Designing an antibody against an RlpA-like barrel domain

How does an antibody grip a surface where charged, polar and hydrophobic residues lie side by side, spread over strands, helices and loops? Covering a hydrophobic group is generally favorable, but burying a polar one costs its hydrogen bonds to water unless the binder replaces them. Our target, an RlpA-like double-psi beta-barrel domain-containing protein from Bacillales, poses this problem.

Target sequence: MTAAVGEGSPYKCGQVLQIKNVSIPNPKEILVVVVDEVKGFPQNKLNLHEKAFEALGSKTSVGTIKIEITSVLH

Starting antibody Fv: VH: QVQLQQWGAGLLKPSETLSLTCAVYGVSLGLIHDYWIRQPPGKGLEWIGEISSSGSTDYNPSLKSRVTISVDTSKNQFSLKLSSVTAADTAVYYCARKEGDYLPDGGDLEEIWGQGTMVTVSS VL: DIQMTQSPSSLSASVGDRVTITCRASQSIGLDLNWYQQKPGKAPKLLIYAVDDLASGVPSRFSGSGSGTDFTLTISSLQPEDFATYYCQQVLGYLFTFGQGTKLEIK

Predicted complex (target, then binder):
Amino acid sequence: MTAAVGEGSPYKCGQVLQIKNVSIPNPKEILVVVVDEVKGFPQNKLNLHEKAFEALGSKTSVGTIKIEITSVLH
Amino acid sequence: QVQLQQWGAGLLKPSETLSLTCAVYGVSLGLIHDYWIRQPPGKGLEWIGEISSSGSTDYNPSLKSRVTISVDTSKNQFSLKLSSVTAADTAVYYCARKEGDYLPDGGDLEEIWGQGTMVTVSS
Amino acid sequence: DIQMTQSPSSLSASVGDRVTITCRASQSIGLDLNWYQQKPGKAPKLLIYAVDDLASGVPSRFSGSGSGTDFTLTISSLQPEDFATYYCQQVLGYLFTFGQGTKLEIK
Repeated sequence: MTAAVGEGSPYKCGQVLQIKNVSIPNPKEILVVVVDEVKGFPQNKLNLHEKAFEALGSKTSVGTIKIEITSVLH
Repeated sequence: QVQLQQWGAGLLKPSETLSLTCAVYGVSLGLIHDYWIRQPPGKGLEWIGEISSSGSTDYNPSLKSRVTISVDTSKNQFSLKLSSVTAADTAVYYCARKEGDYLPDGGDLEEIWGQGTMVTVSS
Repeated sequence: DIQMTQSPSSLSASVGDRVTITCRASQSIGLDLNWYQQKPGKAPKLLIYAVDDLASGVPSRFSGSGSGTDFTLTISSLQPEDFATYYCQQVLGYLFTFGQGTKLEIK
């Protein structure tokens, strides 16, 4: 499970984030590894791999979901 | 900046196959899902189904036995086929593209629709 | 299937009015609720997603609120271009479903 971050993000490549899907009635939580930093991508944004989005319990065709970062694991 | 144009035959006889094509112009970023919606005259909206950039499809269970959505990535086009039509399939058919990302504190979601195609199935 | 019920089915209002349209889900959908605007002869246009996030180019007089089963679209000061039919849509389920629509008319 992987994610990318924007330039100047407080999250760095190699960090493990625990994230929670707060858009659904029974929120799911997963761990993702930050694997990339993307120029022009907004700071504090996470671009989730499609499999990570699905593991959070939403169809990818929803297009966007609200998430909460509940832990940063080193 | 993304634009969708759609086309296909607008008048069908019962038992024929409805076939519509949607072309996408412009550069899409983020996760892409292409989908079809229909609207019977004077009525509300019904989701028909969708296709992801990887070719994965989801269909409305009430239509699933008759519907096929396909993508042609070389032309940046996707299509709808609905077999065995009846008068109940008379509607305006829309294509749409959804582009999204997975963000804390709100994500950007873009959604662009085609102009619509009126499809009439004679009785 | 998740059913979406809008209220009212239609309403008349004047330019400058504050307008409220409601949408109720048959079961909790969390925050997976969109709003669309459709003018006669035109395709629907995404207005609000995730309950309260405005789509690109949508004026700030539009706002959304709610969670779970009860949702509201508000237009704070109605403009001439806002007369249209409004639809809510749930995107929690496998089958995305729309409300039946609310027609907003002049007067």

All structures here are predicted, and all binding changes come from a model scoring them, with nothing measured. Numbering runs sequentially along each chain. Binder residues are marked heavy or light, and unmarked residues belong to the target.

The starting design is our first lead. Heavy Glu50 and heavy Asp58 form salt bridges with Lys59, as light Asp52 and light Asp53 do with Lys66. The heavy CDR3 loop touches Lys45, Leu46, Phe53 and Ile67, while light Leu92 rests on Ile24 and Pro25.

What happens with heavy E50R and light A50P/F96M? This design scores far below the current lead. No reliable pose emerges, so its contacts are unknown. Heavy Glu50 pairs with Lys59 and hydrogen-bonds to Ser61, and arginine would plausibly repel that lysine. However, light Phe96, which packs on the same residues, and light Ala50, which grazes Lys66, change too.

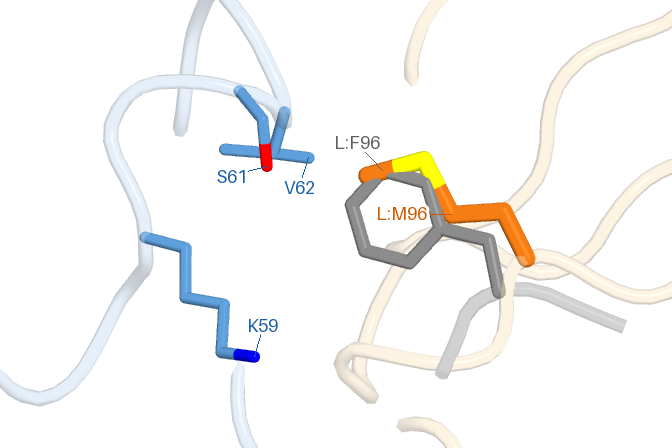
Light F96M near target Lys59, Ser61 and Val62, with the old side chain gray, the new one orange and the target blue. The close-ups each come from a single predicted structure, whose polar contacts are dashed; the text goes by what most predictions agree on, which may be fewer bonds.

How does heavy L103N with light D32E fare? The pair is predicted to be neutral and is not kept. Heavy Asn103 still packs on Lys45, and its backbone now bonds to Thr64. The longer light Glu32 turns glancing contacts into packing on Ser23 and Val62 and hydrogen-bonds to Ser58. Added contacts alone evidently do not guarantee a gain.

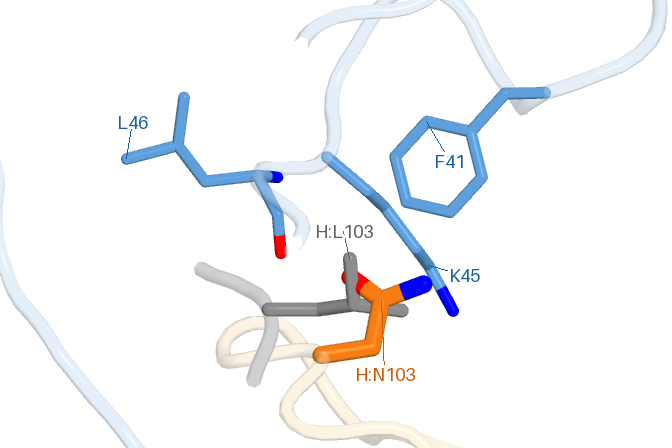
Heavy L103N near target Phe41, Lys45 and Leu46.

What about heavy G106S with light L31I? The design scores about level with the current lead, which stays. Heavy Ser106 only brushes Lys45, and light Ile31 preserves leucine's backbone bond with Ser23 and its packing on Ser23 and Lys66. Light Asp52 loses its salt bridge, perhaps offset by new heavy CDR3 packing on Asn47 and Lys66.

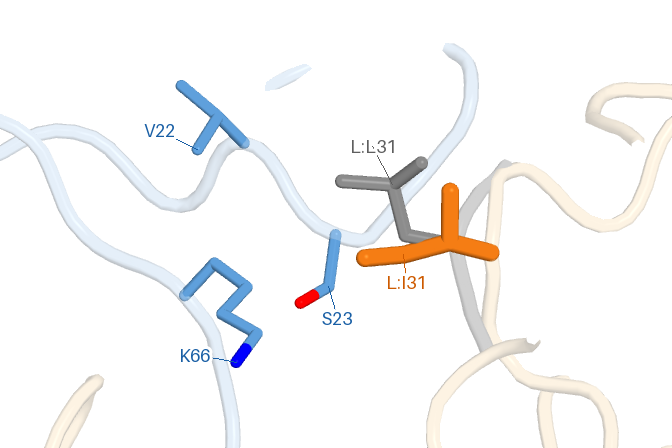
Light L31I near target Val22, Ser23 and Lys66.

What does heavy K98L/P104A/D105N do? It is predicted to improve binding and becomes the current lead. Heavy Leu98 packs on Ser61, where lysine bonded to the backbone. Unlike proline, heavy Ala104 has a backbone NH to donate, and it pairs with the backbone of Leu46. Heavy Asn105 bonds to the backbones of Asn44, Ile65 and Ile67, where aspartate only grazed Ile67. The loop seems to be satisfying the target's strand edges, though no replacement can take sole credit.

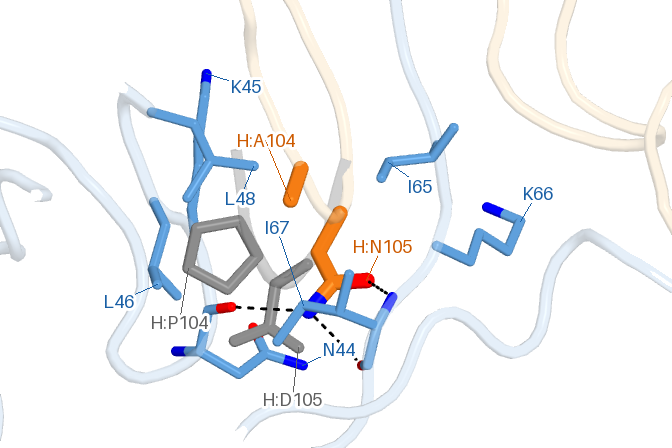
Heavy P104A/D105N near target Asn44, Leu46, Ile65 and Ile67, with the old binder laid onto the new pose.

How does the model judge heavy L98F with light S28T/Y94A? The combination is predicted to be deleterious. Heavy Phe98 extends its packing from Ser61 to Val62 and Gly63, light Thr28 still touches Pro25, and light Ala94 keeps the backbone bond to Lys59. These contacts do not explain the decline.

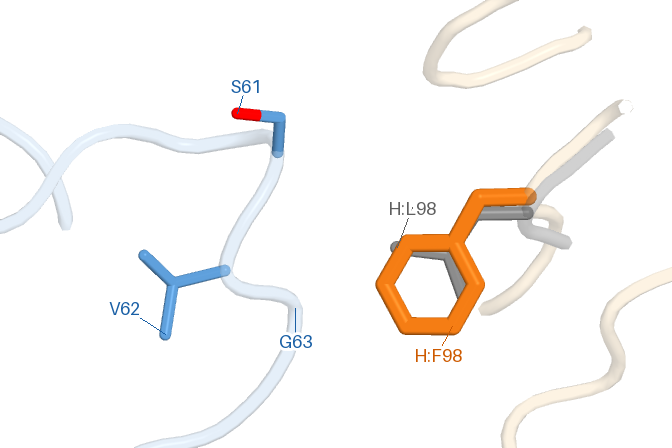
Heavy L98F near target Ser61, Val62 and Gly63.

Where does heavy Y102P/N105D leave us? It scores below the current lead. Heavy Pro102 retains tyrosine's backbone bond with Leu48 and its contact with Phe53, but gives up packing on target Glu50 and Thr60. Heavy Asp105 keeps bonds to Ile65 and Ile67 and gains one to Lys45, but loses Asn44. A smaller ring and the loss of the amide donor could both contribute.

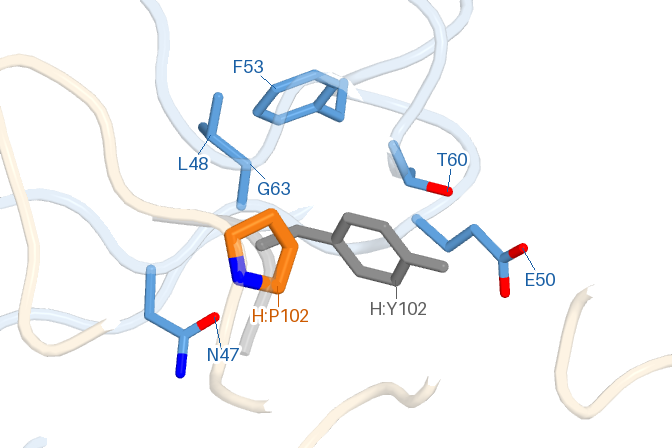
Heavy Y102P near target Leu48, Glu50, Phe53 and Thr60.

What follows from heavy D58I/N105Y with light D53S? This design is predicted to bind much worse. Heavy Ile58 and light Ser53 cannot form the aspartates' salt bridges to Lys59 and Lys66. Heavy Tyr105 loses all of asparagine's hydrogen bonds and merely skims Leu46. Each replacement removes polar interactions, so the cost may be shared.

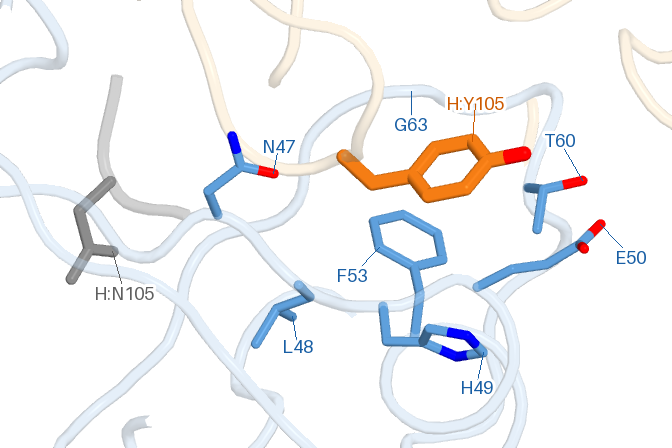
Heavy N105Y with target Asn47, Leu48, Glu50 and Phe53, the old binder laid onto the new pose.

And heavy L98F paired with light G93A? The pair is predicted to impair binding. Heavy Phe98 now packs on Gly63 instead of Ser61, and light Ala93 loses glycine's faint contact with Lys59. Both designs with heavy Phe98 decline, which suggests a poorer fit than leucine, although neither isolates it.

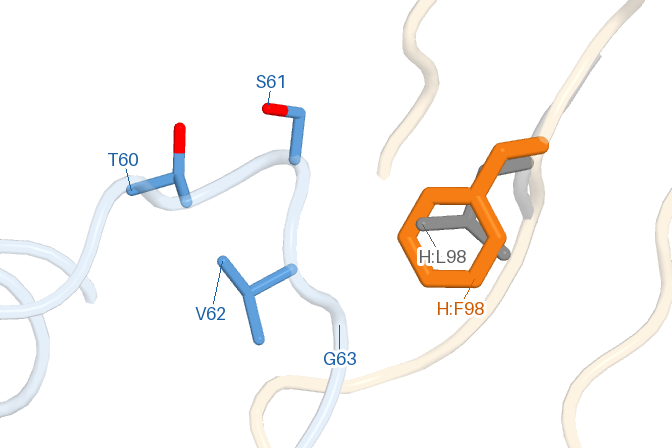
Heavy L98F near target Thr60, Ser61, Val62 and Gly63.

What comes of heavy L103S with light D32E? The design scores above the current lead and takes its place. Heavy Ser103 gives up leucine's packing on Phe41 and Asn47, but keeps the backbone pairing with Ile65, adds pairing with Gly63 and hydrogen-bonds to Thr64. A small polar side chain may let the loop settle closer. Light Glu32 again reaches Ser23, Ser58 and Val62. Its earlier, neutral appearance involved a different partner and lead, so its share remains uncertain.

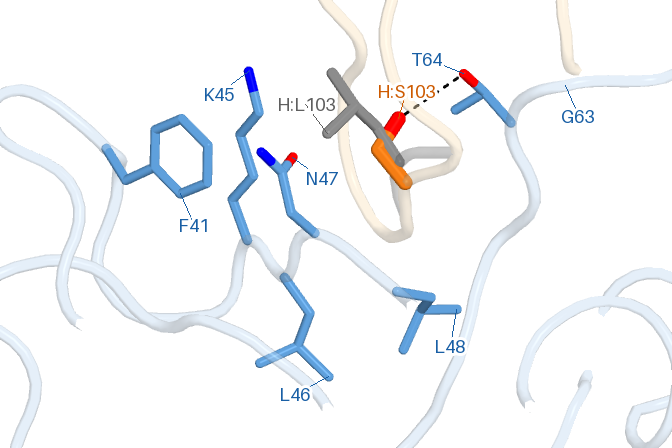
Heavy L103S near target Phe41, Asn47, Gly63 and Thr64.

What is the effect of heavy D101K/G107E? It is predicted to be beneficial, and both replacements are carried forward. Heavy Lys101 packs on Asn47, which aspartate only grazed. Heavy Glu107 packs on Thr64 and bonds to Lys45 through its own backbone. Heavy Tyr102 also gains a hydrogen bond to target Glu50, while heavy Asp108 loses a salt bridge to Lys45. Neither new charge forms a salt bridge with the target, so a better-seated loop is a plausible explanation.

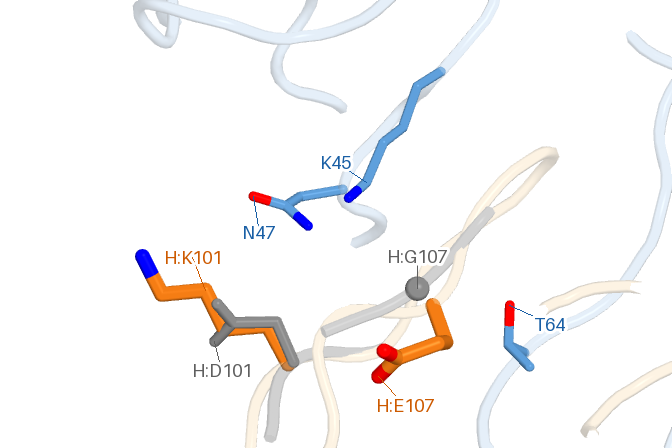
Heavy D101K/G107E near target Lys45, Asn47 and Thr64.

How does heavy Y102F/N105V compare? It scores far below the current lead. Heavy Phe102 keeps tyrosine's packing but lacks the hydroxyl for bonding to target Glu50. Heavy Val105 trades asparagine's hydrogen bonds for packing on Lys45, and heavy Glu107 and heavy Asp108 lose their contacts. Hydrophobic surface seems a poor substitute for these polar groups.

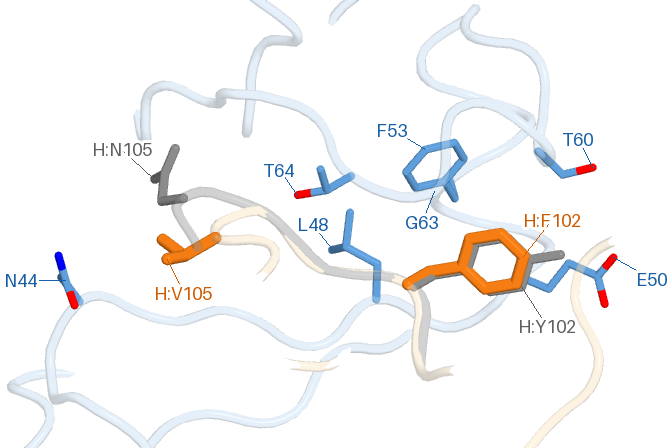
Heavy Y102F/N105V near target Asn44, Leu48, Glu50 and Phe53.

What if we combine heavy G106P with light E32S? The model predicts much worse binding. Light Ser32 bonds to Ser23 but no longer reaches Ile24, Ser58 or Val62. Heavy Pro106 hardly touches the target, yet heavy Tyr102, heavy Ser103 and heavy Asn105 all lose hydrogen bonds. Proline may restrict a backbone shape that glycine allows.

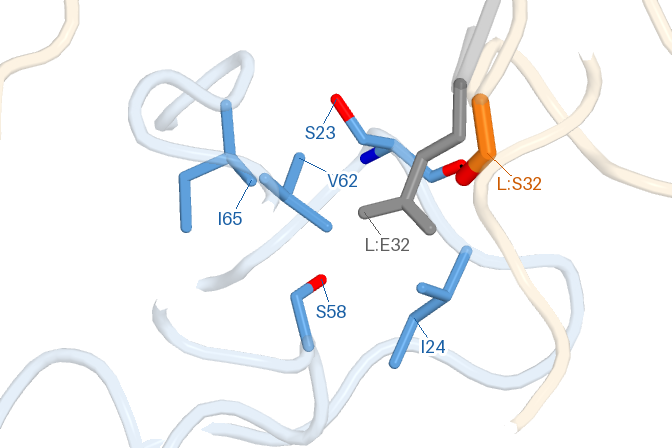
Light E32S near target Ser23, Ile24, Ser58 and Val62.

What does heavy G106W/D108N bring? It is predicted to be strongly deleterious. Heavy Asn108 keeps aspartate's bond to Asn47, and heavy Trp106 adds packing on Phe41 and Lys45 and bonds to Leu46 and Thr64. But heavy Glu107 loses its contacts, and heavy Tyr102 its bond to target Glu50. The large ring may gain its foothold at its neighbors' expense.

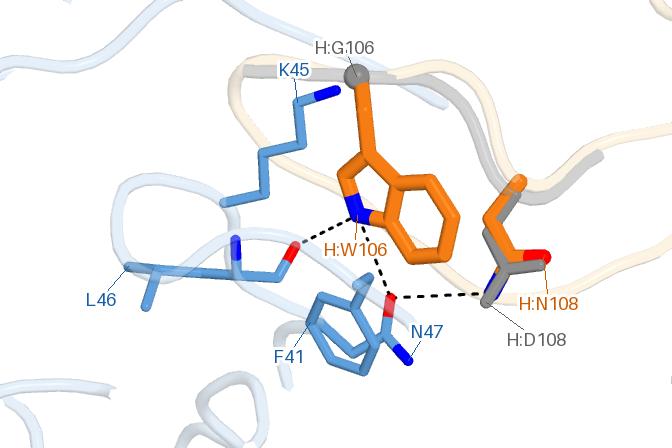
Heavy G106W/D108N near target Phe41, Lys45, Leu46 and Asn47.

How does heavy Y102P/E107G turn out? It is predicted to bind worse. Heavy Pro102 keeps the backbone bond with Leu48 but loses packing on Leu48 and Thr60 and the bond to target Glu50. Heavy Gly107 only skims Lys45 and Thr64. Heavy Asp108 switches from Asn47 back to its Lys45 salt bridge, apparently without making up the difference.

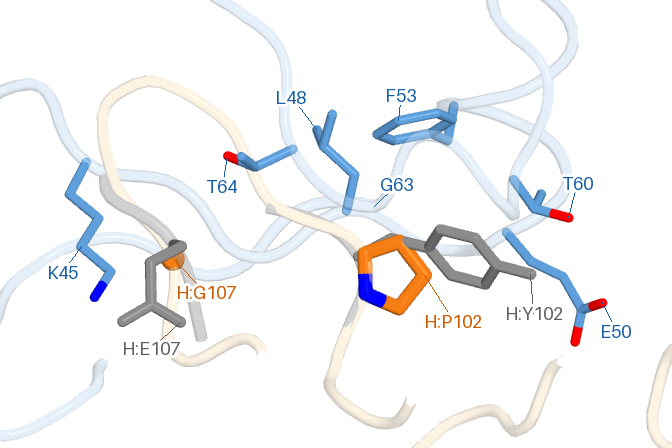
Heavy Y102P/E107G near target Lys45, Leu48, Glu50 and Thr64.

What happens with heavy G106L and light L31Y/D52Y? The design is predicted to impair binding severely. Light Tyr31 holds on to Ser23 but leaves Lys66, and light Tyr52 forfeits the salt bridge to that lysine. Heavy Leu106 packs on Phe41 and Lys45, with the same losses at heavy Tyr102 and heavy Glu107 that accompany tryptophan. Either region could be responsible.

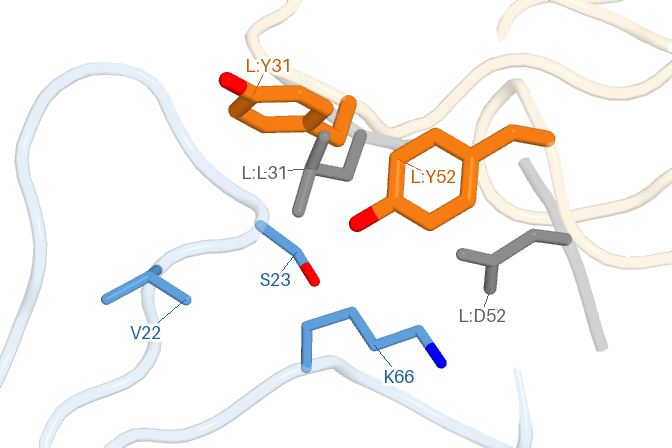
Light L31Y/D52Y near target Val22, Ser23 and Lys66.

What about light I29D/E32T/Y94F? This set scores far below the current lead. Light Asp29 puts a charge near hydrophobic Ile24 and Pro25, and light Leu92 loses its packing on them. Light Thr32 retains only Ser23, probably lacking glutamate's reach. Light Phe94 packs on Lys59 but loses the backbone bond to it.

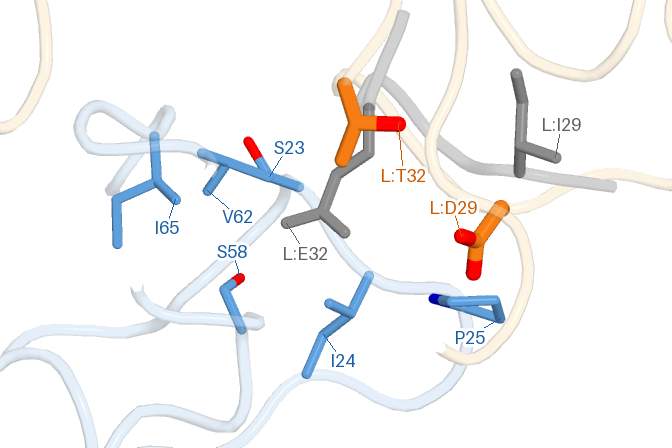
Light I29D/E32T near target Ser23, Ile24, Pro25, Ser58 and Val62.

How does heavy A104N with light V91F fare? It is predicted to bind much worse. Light Phe91 packs on Val62 just as valine does. Heavy Asn104 adds bonds to the backbones of Asn44 and Leu46, but heavy Asn105 loses its own bond to Asn44, and heavy Tyr102 and heavy Ser103 lose bonds too. The new amide may compete with its neighbor, or the ring may crowd the interface.

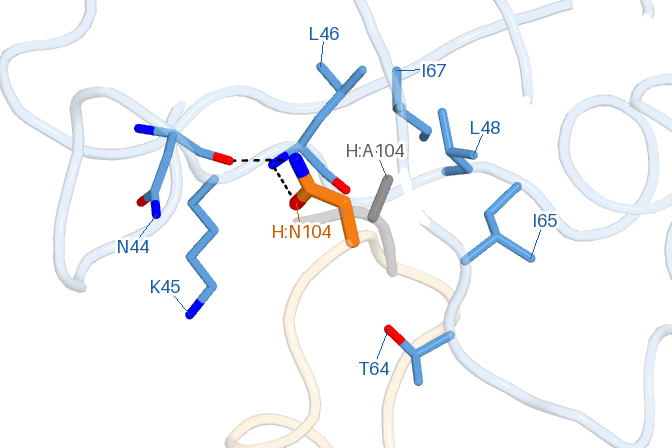
Heavy A104N near target Asn44, Lys45, Leu46 and Ile67.

What does heavy Y35W/G106A do? The pair is predicted to be deleterious. Like the tyrosine it replaces, heavy Trp35 makes no lasting target contact, so any effect is probably indirect. Heavy Ala106 packs on Lys45, while heavy Glu107 slips off Thr64 and heavy Tyr102 loses its bond to target Glu50. Even a methyl group may disturb this loop, though the tryptophan clouds that reading.

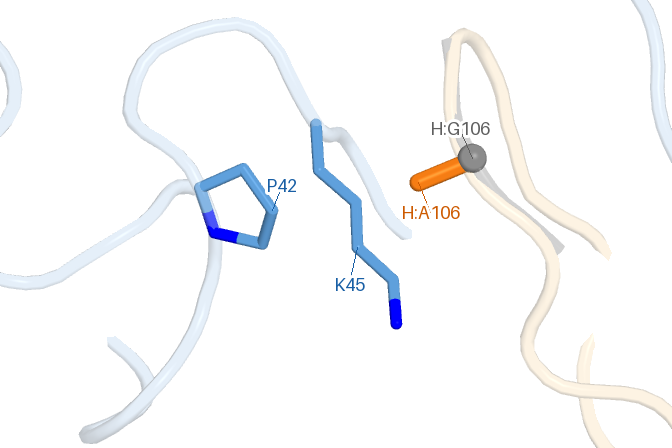
Heavy G106A near target Pro42 and Lys45.

The best design overall carries heavy K98L/D101K/L103S/P104A/D105N/G107E and light D32E. It is predicted to bind far better than the start, with a confidently modelled interface.

Final sequence: VH: QVQLQQWGAGLLKPSETLSLTCAVYGVSLGLIHDYWIRQPPGKGLEWIGEISSSGSTDYNPSLKSRVTISVDTSKNQFSLKLSSVTAADTAVYYCARLEGKYSANGEDLEEIWGQGTMVTVSS VL: DIQMTQSPSSLSASVGDRVTITCRASQSIGLELNWYQQKPGKAPKLLIYAVDDLASGVPSRFSGSGSGTDFTLTISSLQPEDFATYYCQQVLGYLFTFGQGTKLEIK

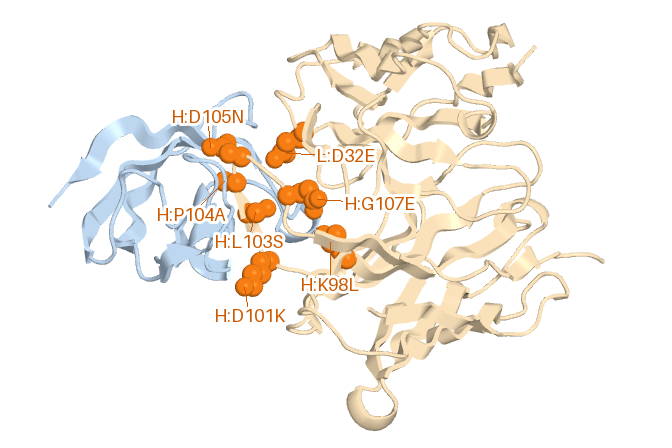
The final complex, with the target pale blue, the binder pale orange and side chains that differ from the start as orange spheres.

So what does this target want? Since replacements always come in groups, preferences at single positions are inferences. The predictions favor a heavy CDR3 that pairs with the backbone at Leu46, Leu48, Gly63 and Ile65. That loop does best with tyrosine at heavy 102 against target Glu50 and Phe53, small serine and alanine at heavy 103 and 104, and asparagine at heavy 105 bonding to Asn44 and Ile67. Leucine at heavy 98, lysine at heavy 101 and glutamate at heavy 107 add packing on Ser61, Asn47 and Thr64.

Around this loop, the predictions favor acids at heavy 50 and 58 for Lys59 and at light 52 and 53 for Lys66, a glutamate at light 32 to reach Ser58, and aliphatic side chains at light 31, 91 and 92. They disfavor designs that replace those acids, shorten light 32, or strip the polar groups from heavy 102 and 105. Heavy 106 is safest as glycine, although serine is tolerated in the starting design. Above all, the predictions argue against added bulk that wins new contacts while displacing the loop's existing hydrogen bonds.